Nanobody mutations at the surface of a molybdopterin synthase sulfur carrier subunit

An exposed strand edge poses a mixed chemical problem: a binder has to satisfy its backbone hydrogen bonds while accommodating the aromatic, aliphatic and charged side chains around it. The site studied here, on the molybdopterin synthase sulfur carrier subunit from Thermodesulfobacteriota, combined such an edge with neighbouring loops and part of a helix. All structures were generated computationally, and effects on binding were predicted from them rather than measured.

Target sequence: MGLLFMALKVFLSSTLRKYYPGYESSAGIDFHLEEGTSVAALLRNLKIPQKWVKIVMVDGVNAAFDHPLEGNERVAFFPPVGGG

Starting nanobody: QVQLVESGGGLVQTGGSLRLSCAASGRTDSIKSMGWFRQAPGKEREFVSSIILAIDRTFYANSVKGRFTISRDNAKNTVYLQMNSLKAEDTAVYYCAAARRILINGISPELYDYWGQGTQVTVSS

This is the structural model for those sequences.
């Protein structure tokens, strides 16, 4: 049961948190995603413009925006360096 | 602790409308997402609709898109499900659910922390 319904977890750093008021870093965002969805498509579903994402980490490893996701990963997005 | 109380269920003819309400009380400031599930006799509980409260972003099961609308009252901790063009297949107990997490497309019941007792909706010919 739990494995069939596992969700992808999204973590937002710094200014990216403004897209989801009430975001808590300990919990992240739970996301049910179809297997094979790219990181870019994930961002579109989150409604976060890709231009505001500098670094993507999937399960602790840097990934490209076209990286396909399985739907159970931990994905972290980091903005460009800037004033916080 | 959070308590959820559904209301608004009842008997309605095919093509009719009903509006369900879910009032949340208790420590409601911890709630990030709310949703509606339903369970017909002999079937598993299935996702109907959900909303991310802070941004009013909504999600719907394909079977209800265009007929059901989830909304909330900004001044109260109440979520609504407007059900239009009701069909016999919509007959079920409808449950309100709430989560302390932001849920995108939160179709899995196990992701929700709190559940109401349910309200019966019966759609007859």
């Amino acid at each position: 049961m739990g494995l069939l319904f596992m969700a992808l977890k999204v973590f937002l750093s710094s200014t990216l948190r403004k897209y989801y008021p009430g975001y808590e870093s300990s919990a992240g965002i739970d996301f049910h995603l179809e297997e094979g969805t790219s990181v870019a498509a994930l961002l579109r579903n989150l409604k976060i413009p890709q231009k505001w994402v500098k670094i993507v980490m999937v399960d602790g490893v840097n990934a490209a925006f076209d990286h396909p996701l399985e739907g159970n990963e931990r994905v972290a997005f980091f903005p460009p360096v800037g004033g916080g | 602790q959070v308590q959820l109380v559904e209301s608004g269920g009842g008997l309605v003819q095919t093509g009719g409308s009903l509006r369900l309400s879910c009032a949340a009380s208790g420590r409601t400031d911890s709630i990030k997402s709310m949703g509606w599930f339903r369970q017909a006799p002999g079937k598993e509980r299935e996702f109907v609709s959900s909303i991310i409260l802070a941004i009013d972003r909504t999600f719907y099961a394909n079977s209800v898109k265009g007929r059901f609308t989830i909304s909330r009252d900004n001044a109260k901790n109440t979520v609504y499900l407007q059900m239009n063009s009701l069909k016999a297949e919509d007959t079920a107990v409808y449950y309100c659910a709430a989560a302390r997490r932001i849920l995108i497309n939160g179709i899995s019941p196990e992701l929700y922390d709190y559940w109401g007792q349910g309200t019966q909706v019966t759609v007859s010919s």

Residues were numbered sequentially along each chain, without an antibody numbering scheme. In the starting model, the nanobody's third binding loop, CDR3, lay along the strand edge, where its Ile102 and Ile104 made backbone hydrogen bonds to target Asp30 and, for Ile104, target His32. CDR2 met target Tyr20 and Pro21, and CDR1 reached target Glu24. This nanobody was the first working design, meaning the best so far and the basis of the next trial.

Trial 1 introduced Ile55Ala/Ile102Pro/Leu103Lys. Binder Ile55 had rested on target Tyr20 and Pro21, Ile102 on target Tyr20 and Ile29, and Leu103 on target Asp30. The modelled interaction became far weaker, and the variant could not be placed reliably. Proline lacks an amide hydrogen and may have disrupted the backbone pairing at position 102, although the mutations were not separated.

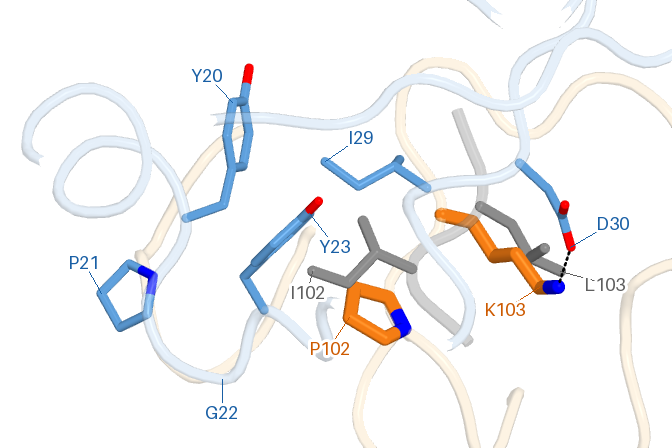
Ile102Pro and Leu103Lys near target Tyr20, Ile29 and Asp30, with old side chains in gray, new ones in orange and target residues in blue. The close-ups each come from a single predicted structure, whose polar contacts are dashed; the text goes by what most predictions agree on, which may be fewer bonds.

Trial 2 tested Asn105Gly/Ser108Asp/Leu111Pro. The original residues had only grazed the target: Asn105 at its His32, Ser108 at its Phe5 and His32, and Leu111 at its Ala7 and Asp30. The variant was expected to be a much weaker binder. No dependable binding geometry emerged, and such light contacts did not explain the loss.

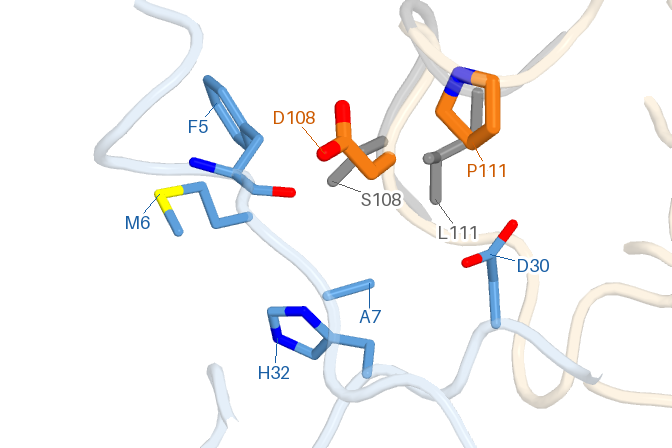
Ser108Asp and Leu111Pro, overlaid on the earlier design's pose, near target Phe5, Ala7, Asp30 and His32.

Trial 3 made Ile55Leu alone, where CDR2 lay against target Tyr20 and Pro21. The modelled interaction was essentially unchanged, and isoleucine was retained. Leucine touched the same residues, suggesting that either shape of aliphatic side chain suited these rings.

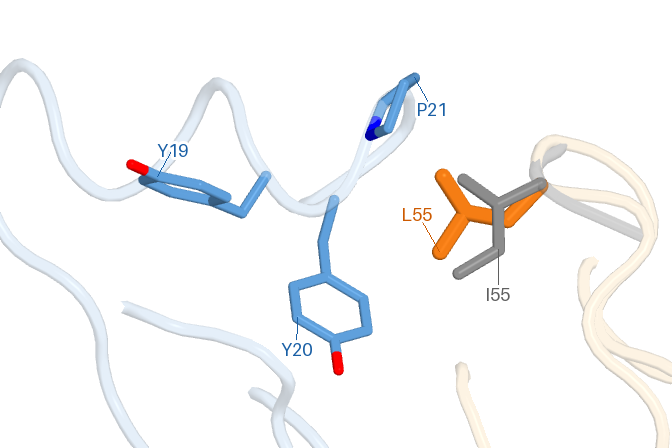
Ile55Leu beside target Tyr19, Tyr20 and Pro21.

In trial 4, Ser108Asn/Glu110Ser replaced a serine that had brushed target Phe5 and His32 and a glutamate that had brushed target Gly2, Phe5 and Met6. Predicted binding stayed about the same, and neither mutation was kept. Binder Asn108 settled against target Phe5, while Ser110 made no persistent contact, so small changes may have offset each other.

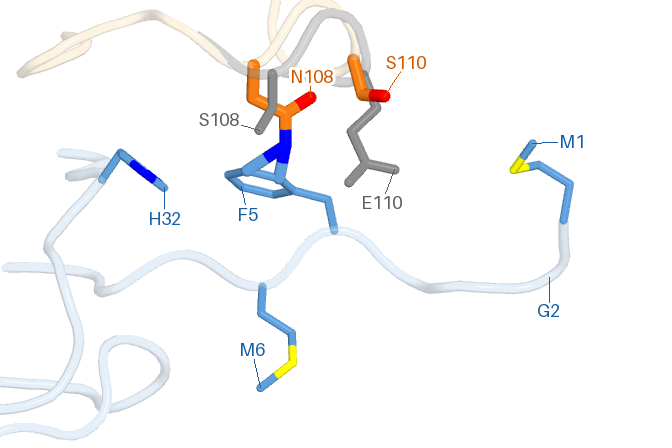
Ser108Asn and Glu110Ser near target Gly2, Phe5, Met6 and His32.

Trial 5 combined Arg57Met/Ile107Leu/Leu111Tyr. Binder Arg57 had hydrogen-bonded to target Tyr20 and the backbone of target Asn45, while lying against the like-charged target Lys47. Binder Ile107 had touched target His32, and Leu111 had skimmed target Ala7 and Asp30. The modelled interaction weakened sharply, leaving no well-defined complex. Methionine could not reproduce arginine's hydrogen bonds, a plausible cost, though the CDR3 mutations may also have contributed.

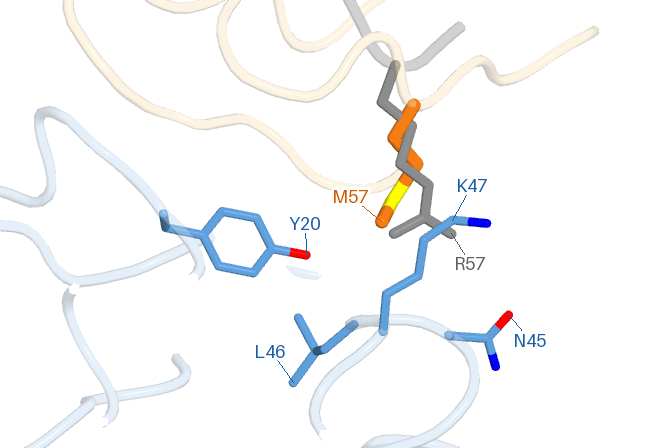
Arg57Met with target Tyr20, Asn45, Leu46 and Lys47.

Trial 6 applied Leu103Pro/Leu111Ala to the leucine resting on target Asp30 and the one lightly touching target Ala7 and Asp30. A far weaker binder was predicted, with no reliable placement. A proline between binder Ile102 and Ile104 may have distorted the segment that paired with the target strand, but it was not tested alone.

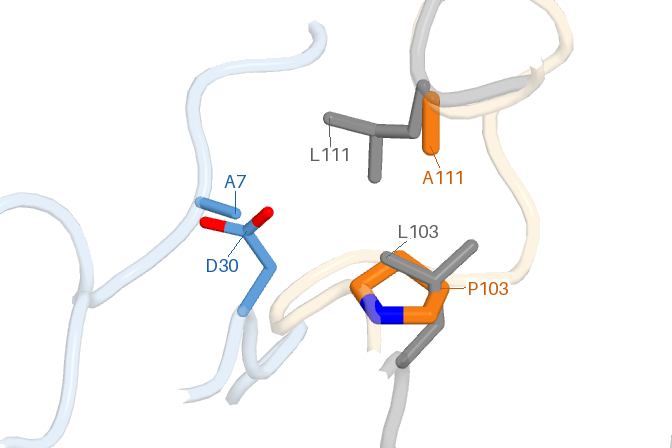
Leu103Pro and Leu111Ala, overlaid on the earlier design's pose, near target Ala7 and Asp30.

Trial 7 introduced Asn105His/Gly106Leu/Leu111Pro. Binder Asn105 had just reached target His32, Gly106 had lacked a consistent contact, and Leu111 had grazed target Ala7 and Asp30. The modelled interaction became stronger, and this variant became the working design. Its His105 lay against target Phe31, His32 and Asn45, hydrogen-bonding to the last. Leu106 covered target Phe5, Asp30 and His32, and Pro111 met target Phe5. Elsewhere, binder Lys32 gained packing and a hydrogen bond at the backbone of target Gly22, Arg57 gained a hydrogen bond to target Asn45, and Ile107 left target His32. Fuller coverage of the aromatic side chains probably helped, though no single mutation could be credited. Leu111Pro had also appeared in trial 2, so it was tolerated in at least one context.

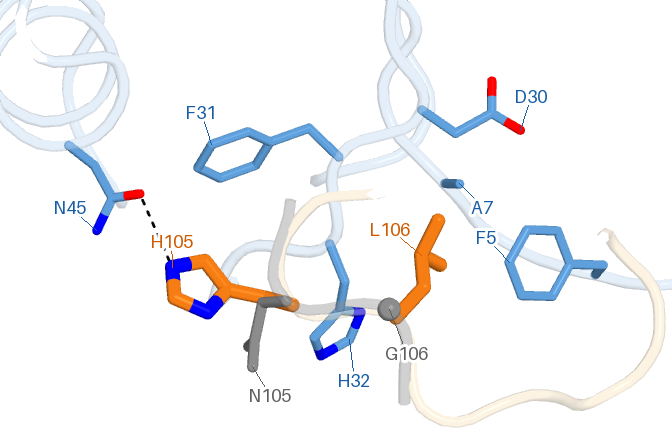
Gly106Leu and Asn105His near target Phe5, Asp30, Phe31, His32 and Asn45.

Trial 8 tested Ile104Val/Leu106Phe/Glu110Leu. Binder Ile104 had nestled among target Tyr20, Ile29 and Phe31, Leu106 had covered target Phe5, Asp30 and His32, and Glu110 had touched target Phe5. The variant was expected to be a weaker binder. Val104 preserved the backbone hydrogen bonds but packed only against target Phe31. Phe106 contacted target Ala7 and His32, and Leu110 stayed on target Phe5. Several other contacts lapsed, including that of binder His105 with target His32. The shorter valine may have underfilled the hydrophobic patch, or the phenylalanine may have displaced its neighbours.

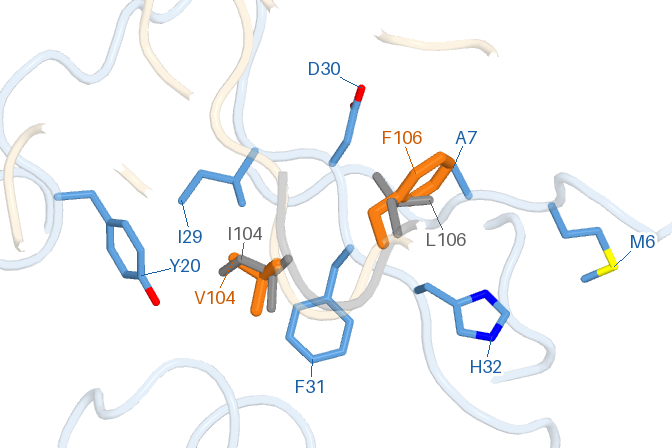
Ile104Val and Leu106Phe near target Ala7, Tyr20, Ile29, Phe31 and His32.

Trial 9 made Ala54Leu/Arg101Lys/Leu106Ala. Binder Ala54 had touched target Pro21, Arg101 had contacted target Ala27 and formed a salt bridge with target Asp30, and Leu106 had spanned target Phe5, Asp30 and His32. The modelled interaction weakened. Leu54 still met target Pro21, and Lys101, near target Lys9 as arginine had been, kept the salt bridge but lost target Ala27. Ala106 reached only target His32, and binder Lys32 lost target Gly22. Because the salt bridge survived, reduced packing was a likelier cause than charge.

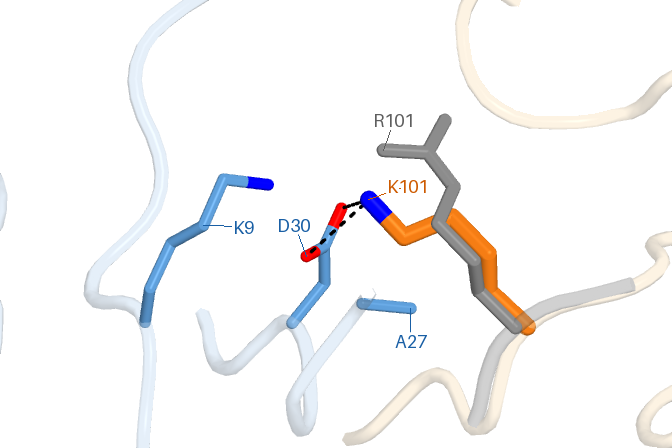
Arg101Lys with target Lys9, Ala27 and Asp30.

In trial 10, Ala54Val/Ser108Tyr enlarged residues that had rested on target Pro21 and Phe5, respectively. The result was expected to bind far more weakly. Both contacts persisted and Tyr108 also reached target Leu3, while binder Lys32 lost its hydrogen bond to target Gly22. These modest changes did not account for so large a drop.

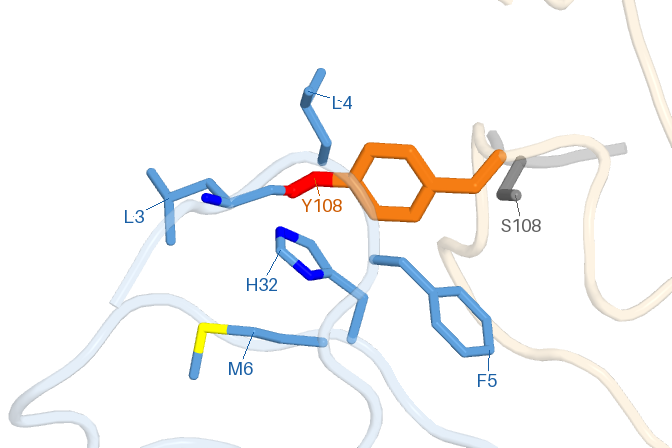
Ser108Tyr near target Leu3, Phe5 and His32.

Trial 11 combined Ala54Ile/Ile55Lys/Arg101His. Binder Ala54 had met target Pro21, Ile55 had covered target Tyr20 and Pro21, and Arg101 had engaged target Ala27 and Asp30. The modelled interaction became much weaker, and the nanobody's position was uncertain. Crowding at position 54, a charge against the rings, or loss of the salt bridge with a mostly neutral histidine could each have contributed.

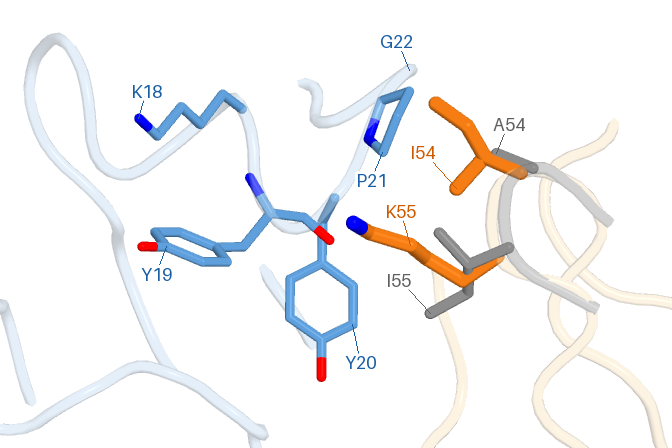
Ile55Lys and Ala54Ile, overlaid on the earlier design's pose, near target Tyr20 and Pro21.

Trial 12 introduced Lys32Asn/Ala54Tyr/Leu103Val. Binder Lys32 had formed a salt bridge with target Glu24 and a hydrogen bond to the backbone of target Gly22, while Ala54 and Leu103 had touched target Pro21 and Asp30, respectively. A much weaker binder was expected, and no trustworthy complex was obtained. Removing the charge pair and adding a bulky ring beside the same target loop were both plausible causes.

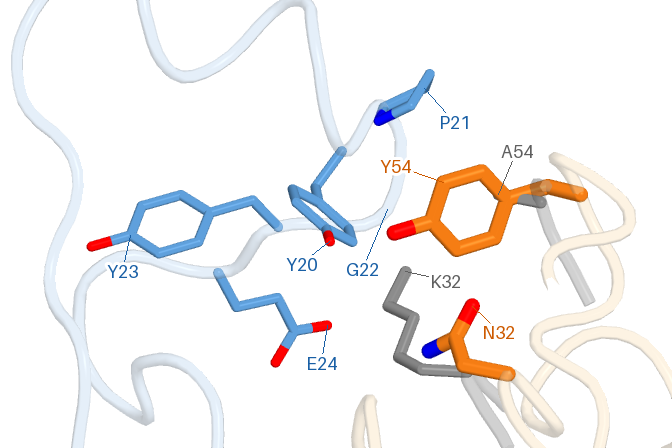
Ala54Tyr and Lys32Asn along target residues Tyr20 to Glu24.

Trial 13 tested Arg57Met/Arg101Ala/Leu106Val. Binder Arg57 had hydrogen-bonded to target Asn45, Arg101 had paired with target Asp30, and Leu106 had lain across target Phe5, Asp30 and His32. The modelled interaction grew far weaker, with no settled geometry. Loss of polar anchors in both CDR2 and CDR3 was a reasonable explanation, although Arg57Met again came with other mutations.

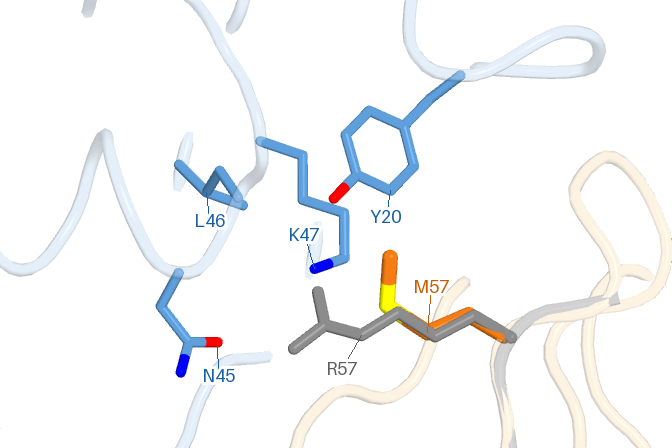
Arg57Met, overlaid on the earlier design's pose, near target Tyr20, Asn45 and Lys47.

Trial 14 applied Ile52Leu/Ser108Arg, still to the working design from trial 7. Binder Ile52 had skimmed target Tyr20, and Ser108 had rested on target Phe5. The variant was expected to be a stronger binder, and both mutations were carried forward. Leu52 and Arg108 kept the same partners, and binder Lys32 lost its hydrogen bond to target Gly22. Arginine can lie favorably against an aromatic ring, but the contacts did not show which mutation helped.

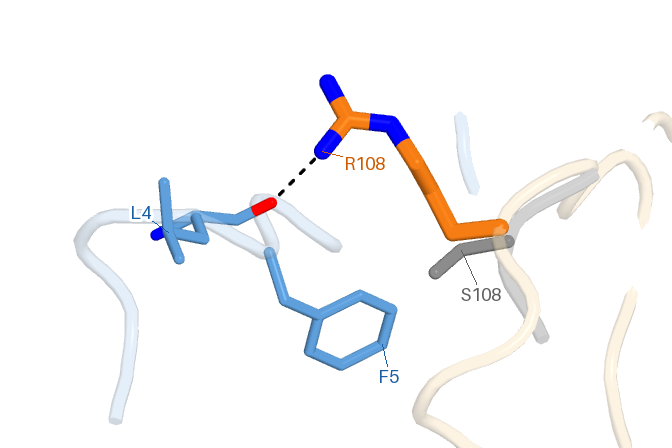
Ser108Arg beside target Leu4 and Phe5.

Trial 15 made Ser33Asn at a CDR1 position with no persistent target contact. The modelled interaction strengthened, and the mutation joined the working design. Binder Asn33 also lacked a lasting contact, and Ile55 lost its packing against target Pro21. The contacts left the gain unexplained, though an indirect effect on loop shape was possible.

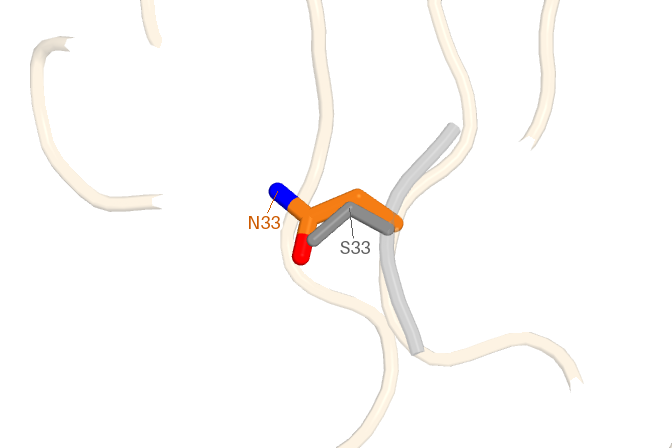
Ser33Asn, with no target residue close enough to be drawn.

Trial 16 tested Ala54His, where CDR2 touched target Pro21. This variant was expected to be a far weaker binder and could not be positioned with confidence. As a lone mutation, it tied the loss to position 54, probably because an imidazole ring was too large or too polar for that close contact.

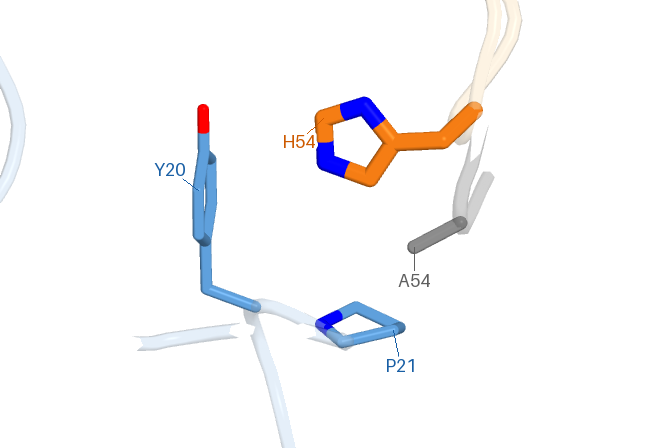
Ala54His beside target Tyr20 and Pro21.

Trial 17 introduced Asp29Ser/Ala54Pro. Binder Asp29 had made no consistent contact, and Ala54 had rested on target Pro21. The modelled interaction remained about as strong, and the working design was retained. Ser29 likewise had no steady partner, Pro54 and Ile55 touched target Pro21, and binder Arg57 regained contact with target Lys47. Proline's compact ring apparently fitted where histidine had not.

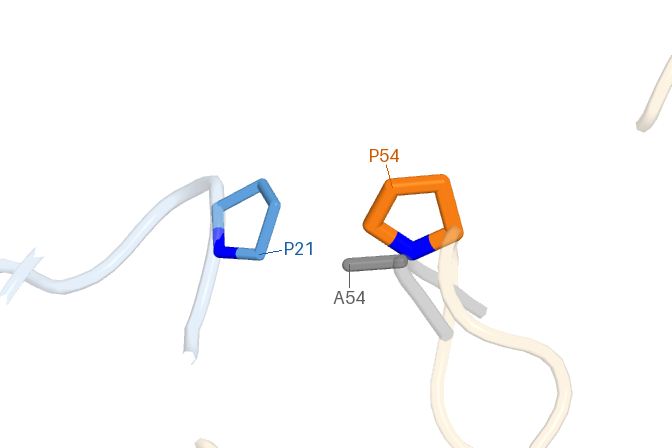
Ala54Pro beside target Pro21.

The best design overall was that of trial 15, carrying Ser33Asn/Ile52Leu/Asn105His/Gly106Leu/Ser108Arg/Leu111Pro. It was expected to be a far stronger binder than the starting nanobody, and its interface was predicted with confidence.

Final sequence: QVQLVESGGGLVQTGGSLRLSCAASGRTDSIKNMGWFRQAPGKEREFVSSILLAIDRTFYANSVKGRFTISRDNAKNTVYLQMNSLKAEDTAVYYCAAARRILIHLIRPEPYDYWGQGTQVTVSS

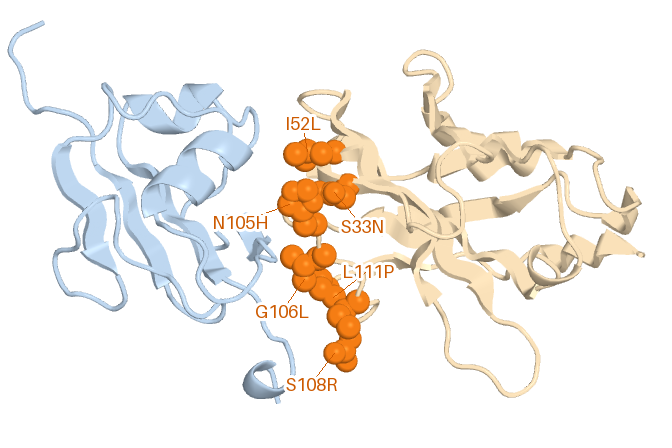
The whole final complex, with the target in pale blue, the binder in pale orange and side chains that differ from the start as orange spheres.

Taken together, the predictions favored a CDR3 that paired with the backbone of target Asp30 and His32 and set Ile102 and Ile104 into the hydrophobic patch of target Tyr20, Ile29 and Phe31. The favored loop also had a histidine at 105 able both to pack and to hydrogen-bond, a leucine at 106 over target Asp30 and His32, and Arg108 and Pro111 against target Phe5, although these arrived in groups. Around this core, positive side chains at binder positions 32 and 101 paired with target Glu24 and Asp30, and binder Arg57 hydrogen-bonded to target Asn45. Aliphatic residues at binder positions 52 and 55 suited target Tyr20, and a compact alanine or proline at 54 suited target Pro21. Binder Asn33 was favored without a clear structural reason.

The predictions most directly disfavored histidine at binder position 54, and every combination with valine, leucine, isoleucine or tyrosine there also fared worse. On the less certain evidence of combined mutations, they argued against proline at binder positions 102 or 103, shorter side chains at 104 or 106, and removal of the charged anchors at 32, 57 and 101.